Antibody variants against an RlpA-like double-psi beta-barrel protein

An arginine, flanked on its strand by an aspartate and a cysteine, is the most distinctive residue of this site. The target is an RlpA-like protein double-psi beta-barrel domain-containing protein from Dothideomycetes, possibly a single domain of it, and the binder is an antibody Fv. All structures and binding effects here are computed estimates that only experiments could confirm.

Target sequence: MAASGTEYSGDLTWYDVGLGACGLTSVDGDHIVAISHVIFDAYSTGNPNTNPLCGKYVTITGKDGQAYQAKVVDRCVGCAEADLDLSHEFFNSVTSNGDGRVAGMSWTWN

Starting Fv: VH: EVQLQQSGAELVKPGASVKLSCTASGFTITSYEIHWVKQRPEKGLEWIGRIIPSDGETKYDPKFQDKATITADTSSNTAYLQLSSLTSEDTAVYYCAGERHNARPYWGQGTTLTVSS VL: DIQMTQSPASLSASVGETVTITCRASGNINKYLAWYQQKQGKSPQLLVYNAARLADGVPSRFSGSGSGTQYSLKINSLQPEDFGSYYCQHDTYTQWTFGGGTKLEIK

Here is the predicted structure of the unmutated complex.
Amino acid sequence: MAASGTEYSGDLTWYDVGLGACGLTSVDGDHIVAISHVIFDAYSTGNPNTNPLCGKYVTITGKDGQAYQAKVVDRCVGCAEADLDLSHEFFNSVTSNGDGRVAGMSWTWN
Amino acid sequence: EVQLQQSGAELVKPGASVKLSCTASGFTITSYEIHWVKQRPEKGLEWIGRIIPSDGETKYDPKFQDKATITADTSSNTAYLQLSSLTSEDTAVYYCAGERHNARPYWGQGTTLTVSS
Amino acid sequence: DIQMTQSPASLSASVGETVTITCRASGNINKYLAWYQQKQGKSPQLLVYNAARLADGVPSRFSGSGSGTQYSLKINSLQPEDFGSYYCQHDTYTQWTFGGGTKLEIK
Repeated sequence: MAASGTEYSGDLTWYDVGLGACGLTSVDGDHIVAISHVIFDAYSTGNPNTNPLCGKYVTITGKDGQAYQAKVVDRCVGCAEADLDLSHEFFNSVTSNGDGRVAGMSWTWN
Repeated sequence: EVQLQQSGAELVKPGASVKLSCTASGFTITSYEIHWVKQRPEKGLEWIGRIIPSDGETKYDPKFQDKATITADTSSNTAYLQLSSLTSEDTAVYYCAGERHNARPYWGQGTTLTVSS
Repeated sequence: DIQMTQSPASLSASVGETVTITCRASGNINKYLAWYQQKQGKSPQLLVYNAARLADGVPSRFSGSGSGTQYSLKINSLQPEDFGSYYCQHDTYTQWTFGGGTKLEIK
């Protein structure tokens, strides 16, 4: 899943983080992401903790034009394919305090 | 308050169909997977299947493939379990559970179904 | 499909004792295993996830362990409120599989 060539555009949202599909527990403010079930499930191994996308990074272009790194720790069942779900404080940083859902955000795999 | 509220107890005749409901409050089912579980006293917990309400994708245990149909109505925030061609073997408590993958699942209170002639 | 074999089916113990319930999977499940407690007439409650991680609010006298195909739930210093049924569960996000259950009776 190299960052080479694949650019996504989707909505960014936030959720109450905790135990993720990758078997790790996150807290608010962590630079983490839940990726869509469409992408996550395409790499299913039968055990979500061993999904090869777990621990991979994405780079999100923030509303301020800065690059933000996020570690994949979770699976978002309510996301469209290119949507990302972040911790709340991190979402605020990436979206420059956007309202709950911010459309048209660009990101790539590292 | 976050919860799953299930429909009331049902008494139905063999051969009929029944549709059990599971309504979320305090959260939106499109962000969750909704699972259905059957429990007879002597058999413990049996997974029936689940739905991803955001796109309608379902998966069933093979034992229930021809017995159960799981649907969701996102506008009413409700998931459904339909059971067909009822027999006495379908007498059980049925639970729904909402899981935001590895988040703590929310469980409904259970619906008692009695199939009796 | 993975089958979960749980033992014992029933267990009787005194307050203050330590008990262990085991679960064997028919194939490697890579620690993707949960333990649930169910009190009579109530919905199941999560105790342990990812084989060994305690759910929030669960007393530290509960612990999970195991890897591969063999998993255990240990309850140290049994309390009166621990009686009920216990189930192991394998969760692949595409399906759930439960063990047969263990009824724990306190003397």

Numbering is sequential along each chain and follows no antibody scheme. Each variant is made from, and compared with, the incumbent, the best design so far.

1. Heavy-chain E33W+R100Y replaces charged residues with aromatics. Glu33, in CDR-H1, forms a salt bridge with target Arg75 and lies against Val77, while Arg100, in CDR-H3, pairs with target Asp85. The modelled interaction gets much weaker, and the variant has no reliable pose. Lost charge pairing is a likely cause, though the replacements cannot be judged separately.

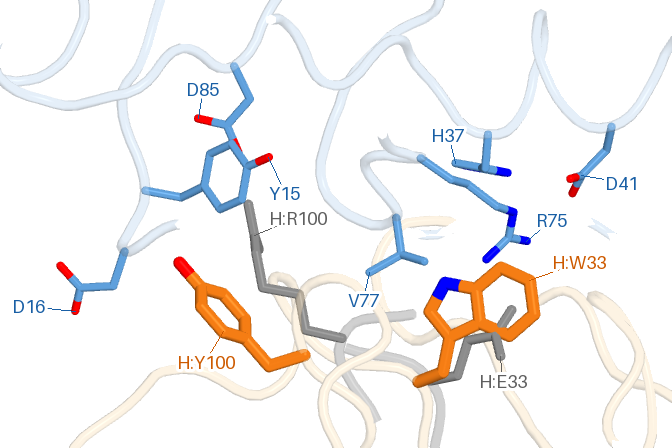
Heavy-chain E33W+R100Y is laid onto the starting pose near target Arg75, Val77 and Asp85, with old side chains gray, new ones orange and target residues blue. Each close-up shows one of several predicted models, with close polar atoms joined by dashes; the text follows the consensus of the predictions, so the two can differ.

2. Heavy-chain H101K changes a CDR-H3 histidine that only grazes target Leu19, Ala21, Asp74 and Arg75. The modelled interface deteriorates sharply. No dependable placement emerges, perhaps because lysine trades a compact ring for a positive charge near Arg75.

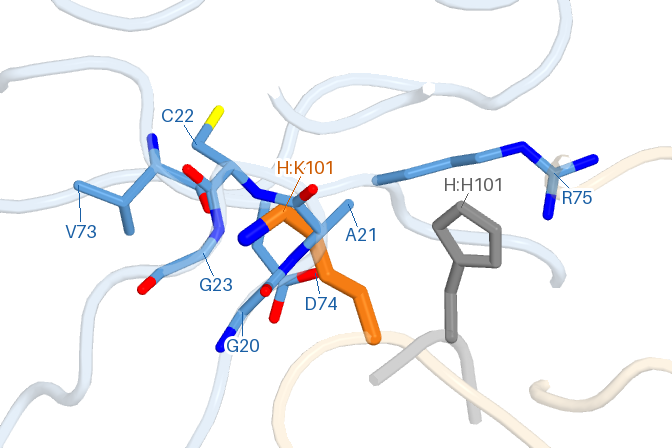
Heavy-chain H101K is laid onto the starting pose near target Ala21, Asp74 and Arg75.

3. Heavy-chain N102D puts a negative charge on the next CDR-H3 residue, which has no consistent contact with the target. The modelled interaction gets weaker and the pose becomes uncertain. The contacts do not explain why.

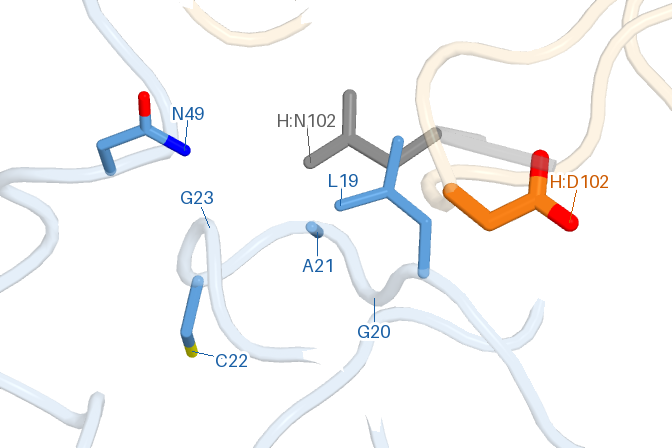
Heavy-chain N102D is laid onto the starting pose near target Leu19 to Gly23.

4. Light-chain Y93R replaces a CDR-L3 tyrosine that rests against target Ala21 and Arg75 and hydrogen-bonds to the Ala21 backbone. The result is a far weaker modelled interaction, with no trustworthy pose. Arginine probably fits poorly where a ring lay, and it may repel Arg75.

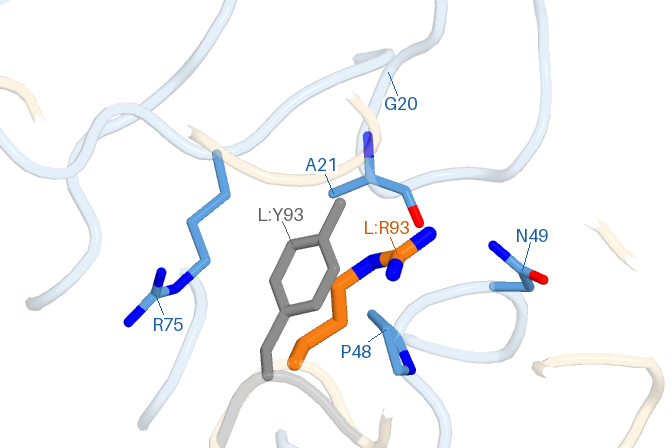
Light-chain Y93R is laid onto the starting pose near target Ala21 and Arg75.

5. Light-chain T92N+T94Y alters the residues on either side of that tyrosine. Thr92 sits against target Gly46, and Thr94 makes no lasting contact. The modelled interface improves, and this variant becomes the incumbent. Asn92 just brushes Gly46 and Pro48, Tyr94 lies against Pro48, and heavy-chain Arg100 loses its salt bridge to target Asp85. An aromatic ring on proline is a plausible gain, but neither replacement is isolated.

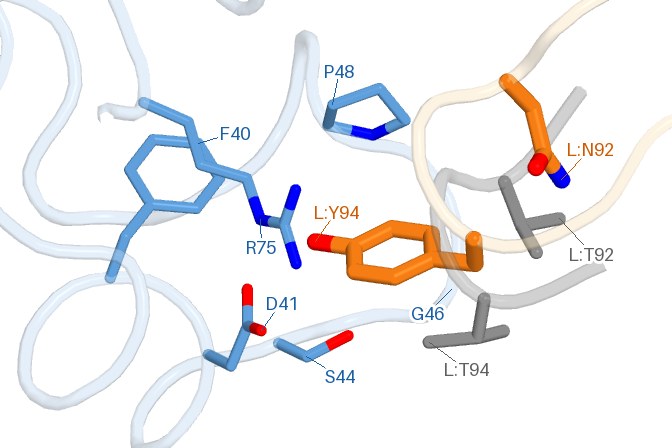
Light-chain T92N+T94Y is shown with target Asp41, Gly46, Pro48 and Arg75.

6. Heavy-chain S31D + light-chain D91N adds a negative charge to CDR-H1 and removes one from CDR-L3. Ser31 skims target Val77 and Gly78, while Asp91 has no regular target contact. The modelled interaction gets stronger, so both replacements join the incumbent. Asp31 now also comes within reach of target Arg101, Asn91 still makes no steady contact, and the heavy-chain Arg100 bridge to target Asp85 returns. Better charge matching may be responsible, though the credit cannot be divided.

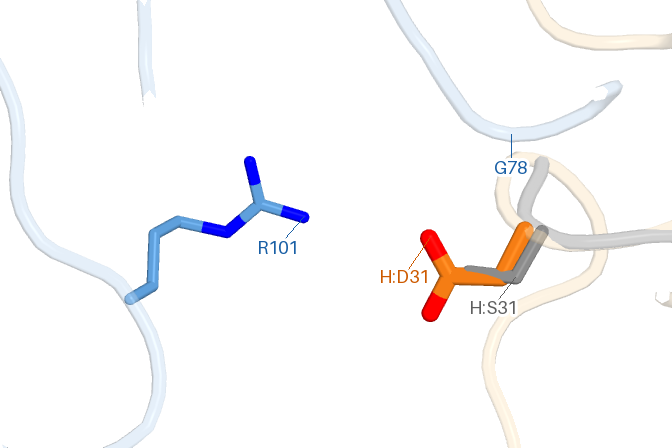
Heavy-chain S31D is shown with target Gly78 and Arg101.

7. Light-chain N50Y enlarges a CDR-L2 residue that lies against target Leu19. The modelled interface deteriorates badly, leaving no credible pose. Tyrosine often suits a leucine neighbour, but here there may be too little room for the ring.

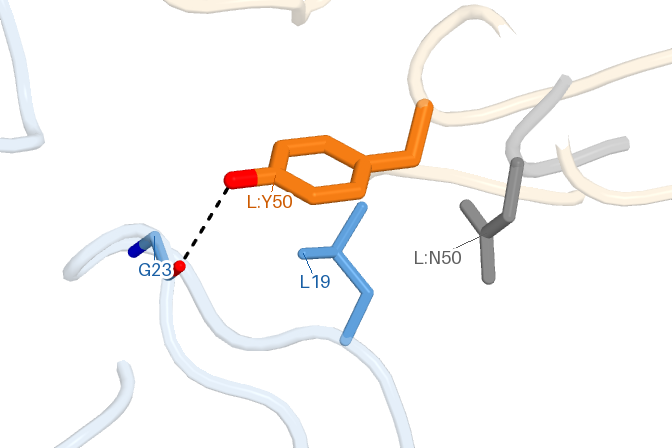
Light-chain N50Y is shown with target Leu19 and Gly23.

8. Heavy-chain D55K reverses a CDR-H2 charge in light contact with target His37 and Val38, on a helix. The modelled interaction is much weaker and the Fv cannot be placed reliably. Such slight contacts explain little, though a short carboxylate may be a better partner for histidine than lysine is.

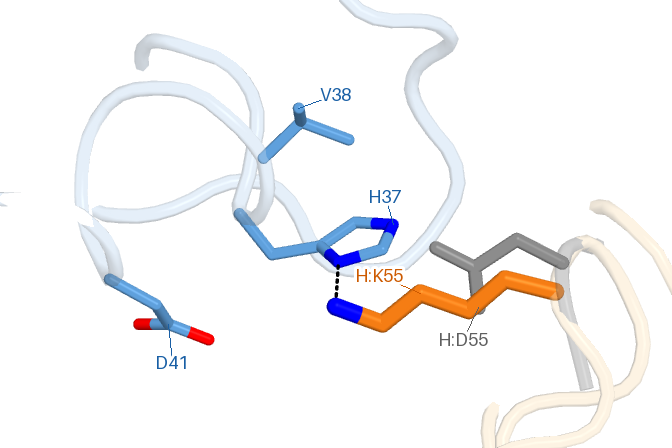
Heavy-chain D55K is shown with target His37, Val38 and Asp41.

9. Heavy-chain R50D + light-chain Y32L changes CDR-H2 and CDR-L1. Arg50 sits close to the like charge of target Arg75. Tyr32, which began against target Pro48 and Asn49, now lies on Leu19 and Gly20 and hydrogen-bonds to Asn49 and the backbone of Gly20, Ala21 and Gly23. The modelled interface deteriorates. Asp50 finds no steady partner, and Leu32 rests on Pro48. Light-chain Tyr93 loses its bond to target Ala21, while heavy-chain Ser54 gains one to the Val77 backbone. Losing the Tyr32 hydrogen bonds may outweigh any relief of repulsion.

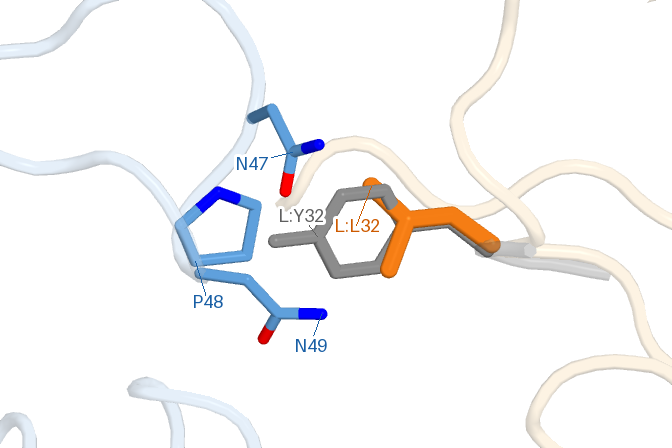
Light-chain Y32L is shown near target Asn47, Pro48 and Asn49, with the old binder laid onto the new pose.

10. Heavy-chain E33S + light-chain Y32F removes the carboxylate paired with target Arg75 and the hydroxyl of the tyrosine bonded to the Gly20 loop and Asn49. The modelled interaction weakens greatly, and no settled pose remains. Phenylalanine keeps the ring, so the missing polar groups are the likely cause, in unknown shares.

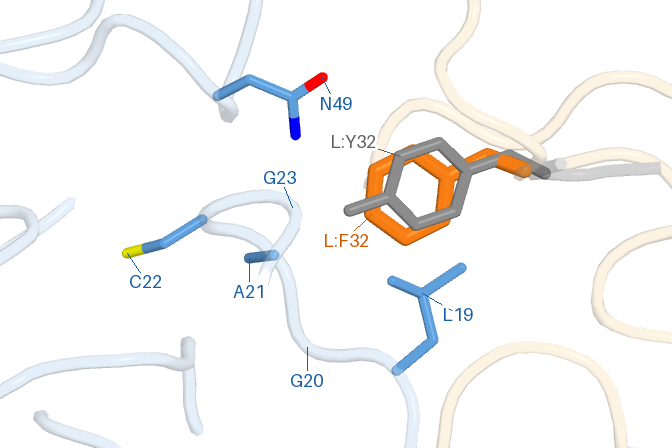
Light-chain Y32F is shown with target Leu19 to Gly23 and Asn49.

11. Heavy-chain R100Y + light-chain Y32S replaces the partner of target Asp85 and shortens the tyrosine on the Gly20 loop. A large deterioration of the modelled interface follows. Tyr100 only grazes target Tyr15 and Asp85, and Ser32 hardly reaches Leu19. Light-chain Asn30 and Tyr93 also lose their hydrogen bonds to target Asn49 and Ala21, respectively. Serine's hydroxyl probably sits too near its own backbone to stand in for tyrosine's, and the lost salt bridge may add to the cost.

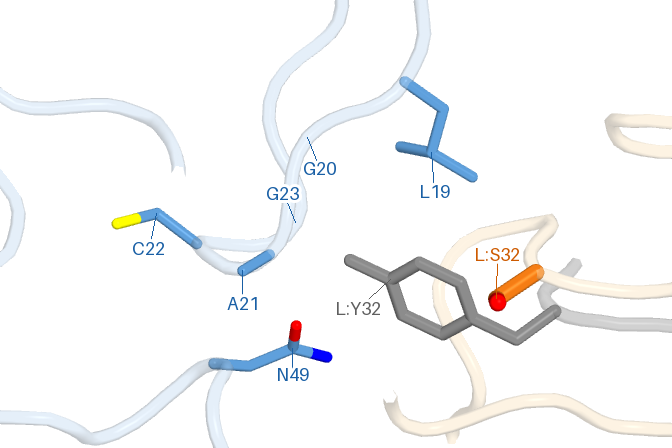
Light-chain Y32S is shown with target Leu19 to Gly23 and Asn49.

12. Heavy-chain E33V+R100F puts hydrophobic side chains in place of the partners of target Arg75 and Asp85. The modelled interaction gets far weaker, with no convincing pose. As in variant 1, nonpolar surface seems a poor substitute for charge pairing.

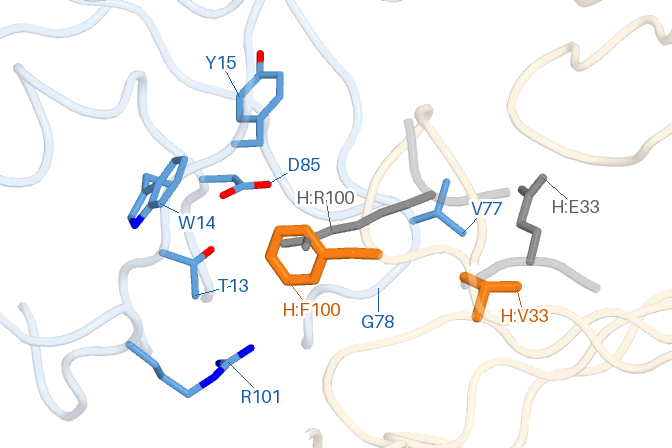
Heavy-chain E33V+R100F is shown with target Tyr15, Val77 and Asp85.

13. Light-chain N50Y+Y93Q changes the asparagine on target Leu19 and a tyrosine that now contacts target Ala21, Pro48 and Arg75. Tyr93 bonds to the Ala21 backbone and, through its own backbone, to Arg75. The modelled interface deteriorates severely and the pose is unresolved. N50Y did this alone in variant 7, so little can be concluded about glutamine.

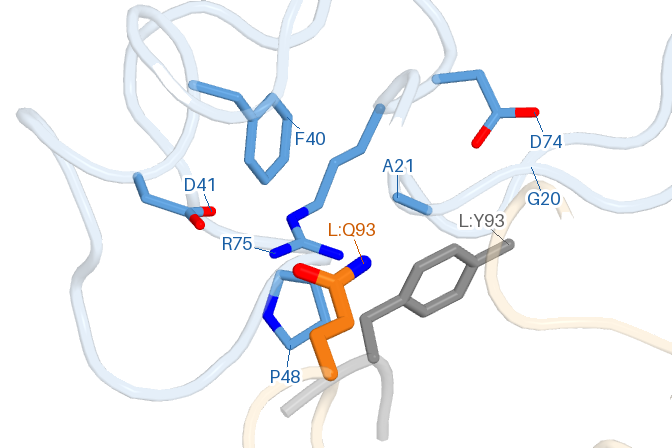
Light-chain Y93Q is shown with target Ala21, Pro48 and Arg75.

14. Heavy-chain S54R lengthens a CDR-H2 residue that in the incumbent only skims target His37 and Val77. The modelled interaction gets much stronger, making this the new incumbent. Arg54 lies along target Gly78, Cys79 and Ala80 and hydrogen-bonds to the Gly78 backbone. Heavy-chain Ile52 gains packing against target Val77, and light-chain Tyr94 against Asp41. A long side chain with a hydrogen-bond donor at its tip seems to suit this loop of small residues, despite the like charge of target Arg101 nearby.

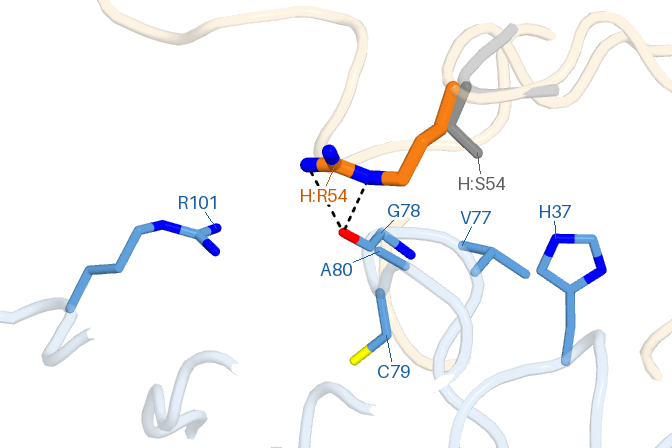
Heavy-chain S54R is shown with target Gly78, Cys79, Ala80 and Arg101.

15. Heavy-chain R54P swaps that arginine, stretched along target Gly78 to Ala80, for a rigid ring. The modelled interface deteriorates steeply. Pro54 keeps no steady contact, light-chain Tyr94 lets go of target Asp41, and heavy-chain Arg100 loses a hydrogen bond to the target Trp14 backbone, although light-chain Tyr93 gains packing on Arg75. Proline lacks both reach and a donor, and it may also reshape CDR-H2.

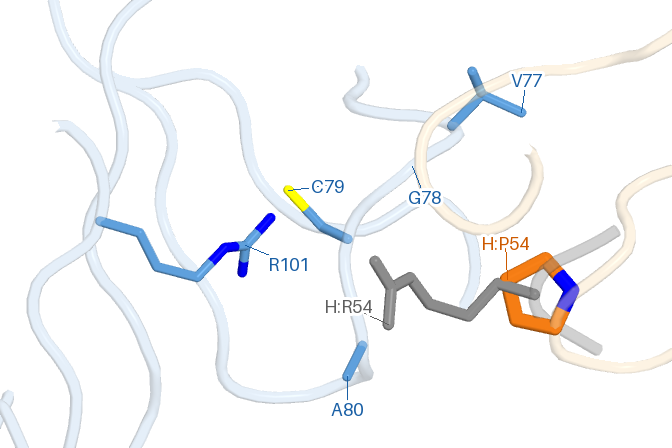
Heavy-chain R54P is shown with target Val77 to Ala80 and Arg101.

16. Heavy-chain T30F places an aromatic at a CDR-H1 position in marginal contact with target Val77 and Gly78. The modelled interaction comes out much weaker. Phe30 merely brushes Gly78. Heavy-chain Ile52 loses target Val77 and heavy-chain Arg100 loses Trp14, while light-chain Tyr93 gains packing on Arg75. The local contacts do not account for the drop, so the effect may be indirect.

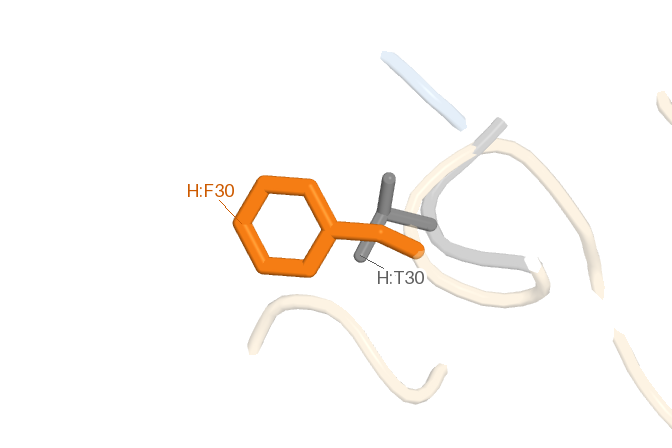
Heavy-chain T30F is shown, with no target residue close enough to be drawn.

17. Heavy-chain E33Y replaces only the glutamate that pairs with target Arg75 and touches Val77. The modelled interface deteriorates greatly, and no reliable pose is found. Since variants with tryptophan, serine and valine here fared similarly, albeit alongside other replacements, the missing negative charge is a likelier cause than size.

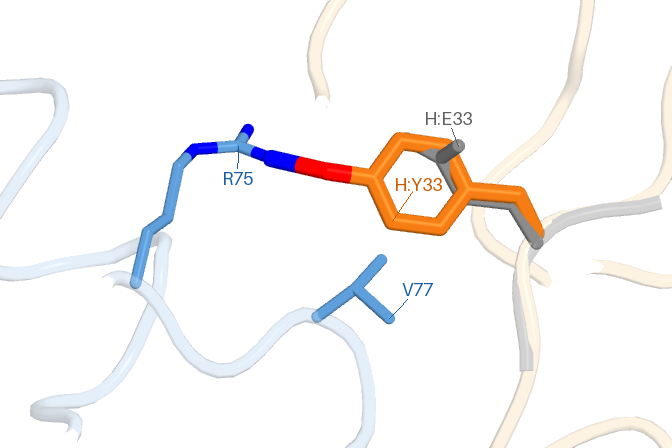
Heavy-chain E33Y is shown with target Arg75 and Val77.

18. Heavy-chain R54I + light-chain Y32M makes hydrophobic both the arginine bonded to target Gly78 and the tyrosine that lies on Leu19 and bonds to Gly20, Gly23 and Asn49. The modelled interaction gets far weaker. Ile54 retains packing on target Cys79, Met32 rests on Pro48, and light-chain Tyr94 loses its hold on Asp41. Both new side chains pack without restoring the hydrogen bonds, which probably explains their joint cost.

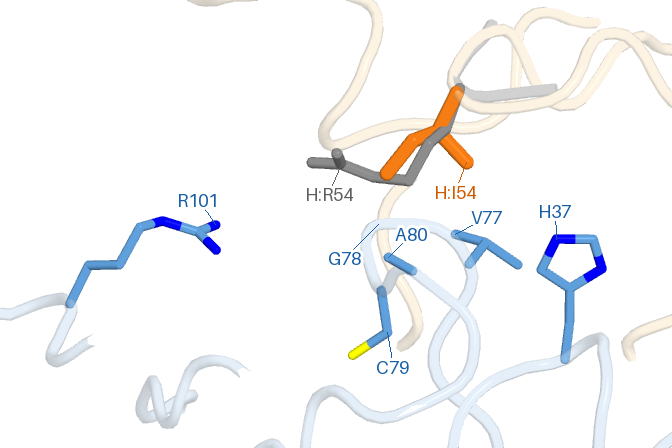
Heavy-chain R54I is shown with target Gly78, Cys79 and Ala80.

The best design overall is variant 14, which carries heavy-chain S31D+S54R and light-chain D91N+T92N+T94Y. Its modelled interaction is far stronger than that of the starting Fv, and its interface is predicted with confidence.

Final Fv: VH: EVQLQQSGAELVKPGASVKLSCTASGFTITDYEIHWVKQRPEKGLEWIGRIIPRDGETKYDPKFQDKATITADTSSNTAYLQLSSLTSEDTAVYYCAGERHNARPYWGQGTTLTVSS VL: DIQMTQSPASLSASVGETVTITCRASGNINKYLAWYQQKQGKSPQLLVYNAARLADGVPSRFSGSGSGTQYSLKINSLQPEDFGSYYCQHNNYYQWTFGGGTKLEIK

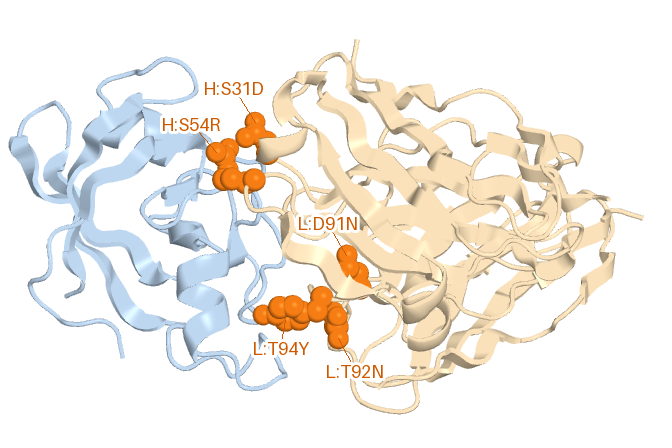
The whole final complex is shown with the target pale blue, the binder pale orange and the side chains that differ from the start as orange spheres.

On the heavy chain, the predictions favor a glutamate at 33 facing target Arg75 and a long hydrogen-bond donor, arginine, at 54 along target Gly78 to Ala80. They also favor keeping Asp55, which finally hydrogen-bonds to target His37, and His101, which fits among target Tyr15, Cys76 and Asp85 and bonds to Asp85 and the Arg75 backbone. Heavy-chain Asp31, Arg100 and Arg104 supply opposite charges for target Arg101, Asp85 and Asp16, respectively, though none is tested alone.

On the light chain, the predictions favor tyrosines that both pack and hydrogen-bond: Tyr32 at target Leu19 to Gly23 and Asn49, Tyr93 at Gly20, Ala21, Pro48 and Arg75, and Tyr94 at Asp41 and Arg75. The evidence for positions 32 and 94 comes only from paired replacements. Against target Leu19, light-chain position 50 does better with asparagine than with a bulky ring.

The predictions argue against trading charge pairs or backbone hydrogen bonds for hydrophobic bulk. They also disfavor lysine at heavy-chain 55 or 101, arginine at light-chain 93, and proline at heavy-chain 54, phenylalanine at 30 or aspartate at 102. A residue that makes little contact is not necessarily free to change.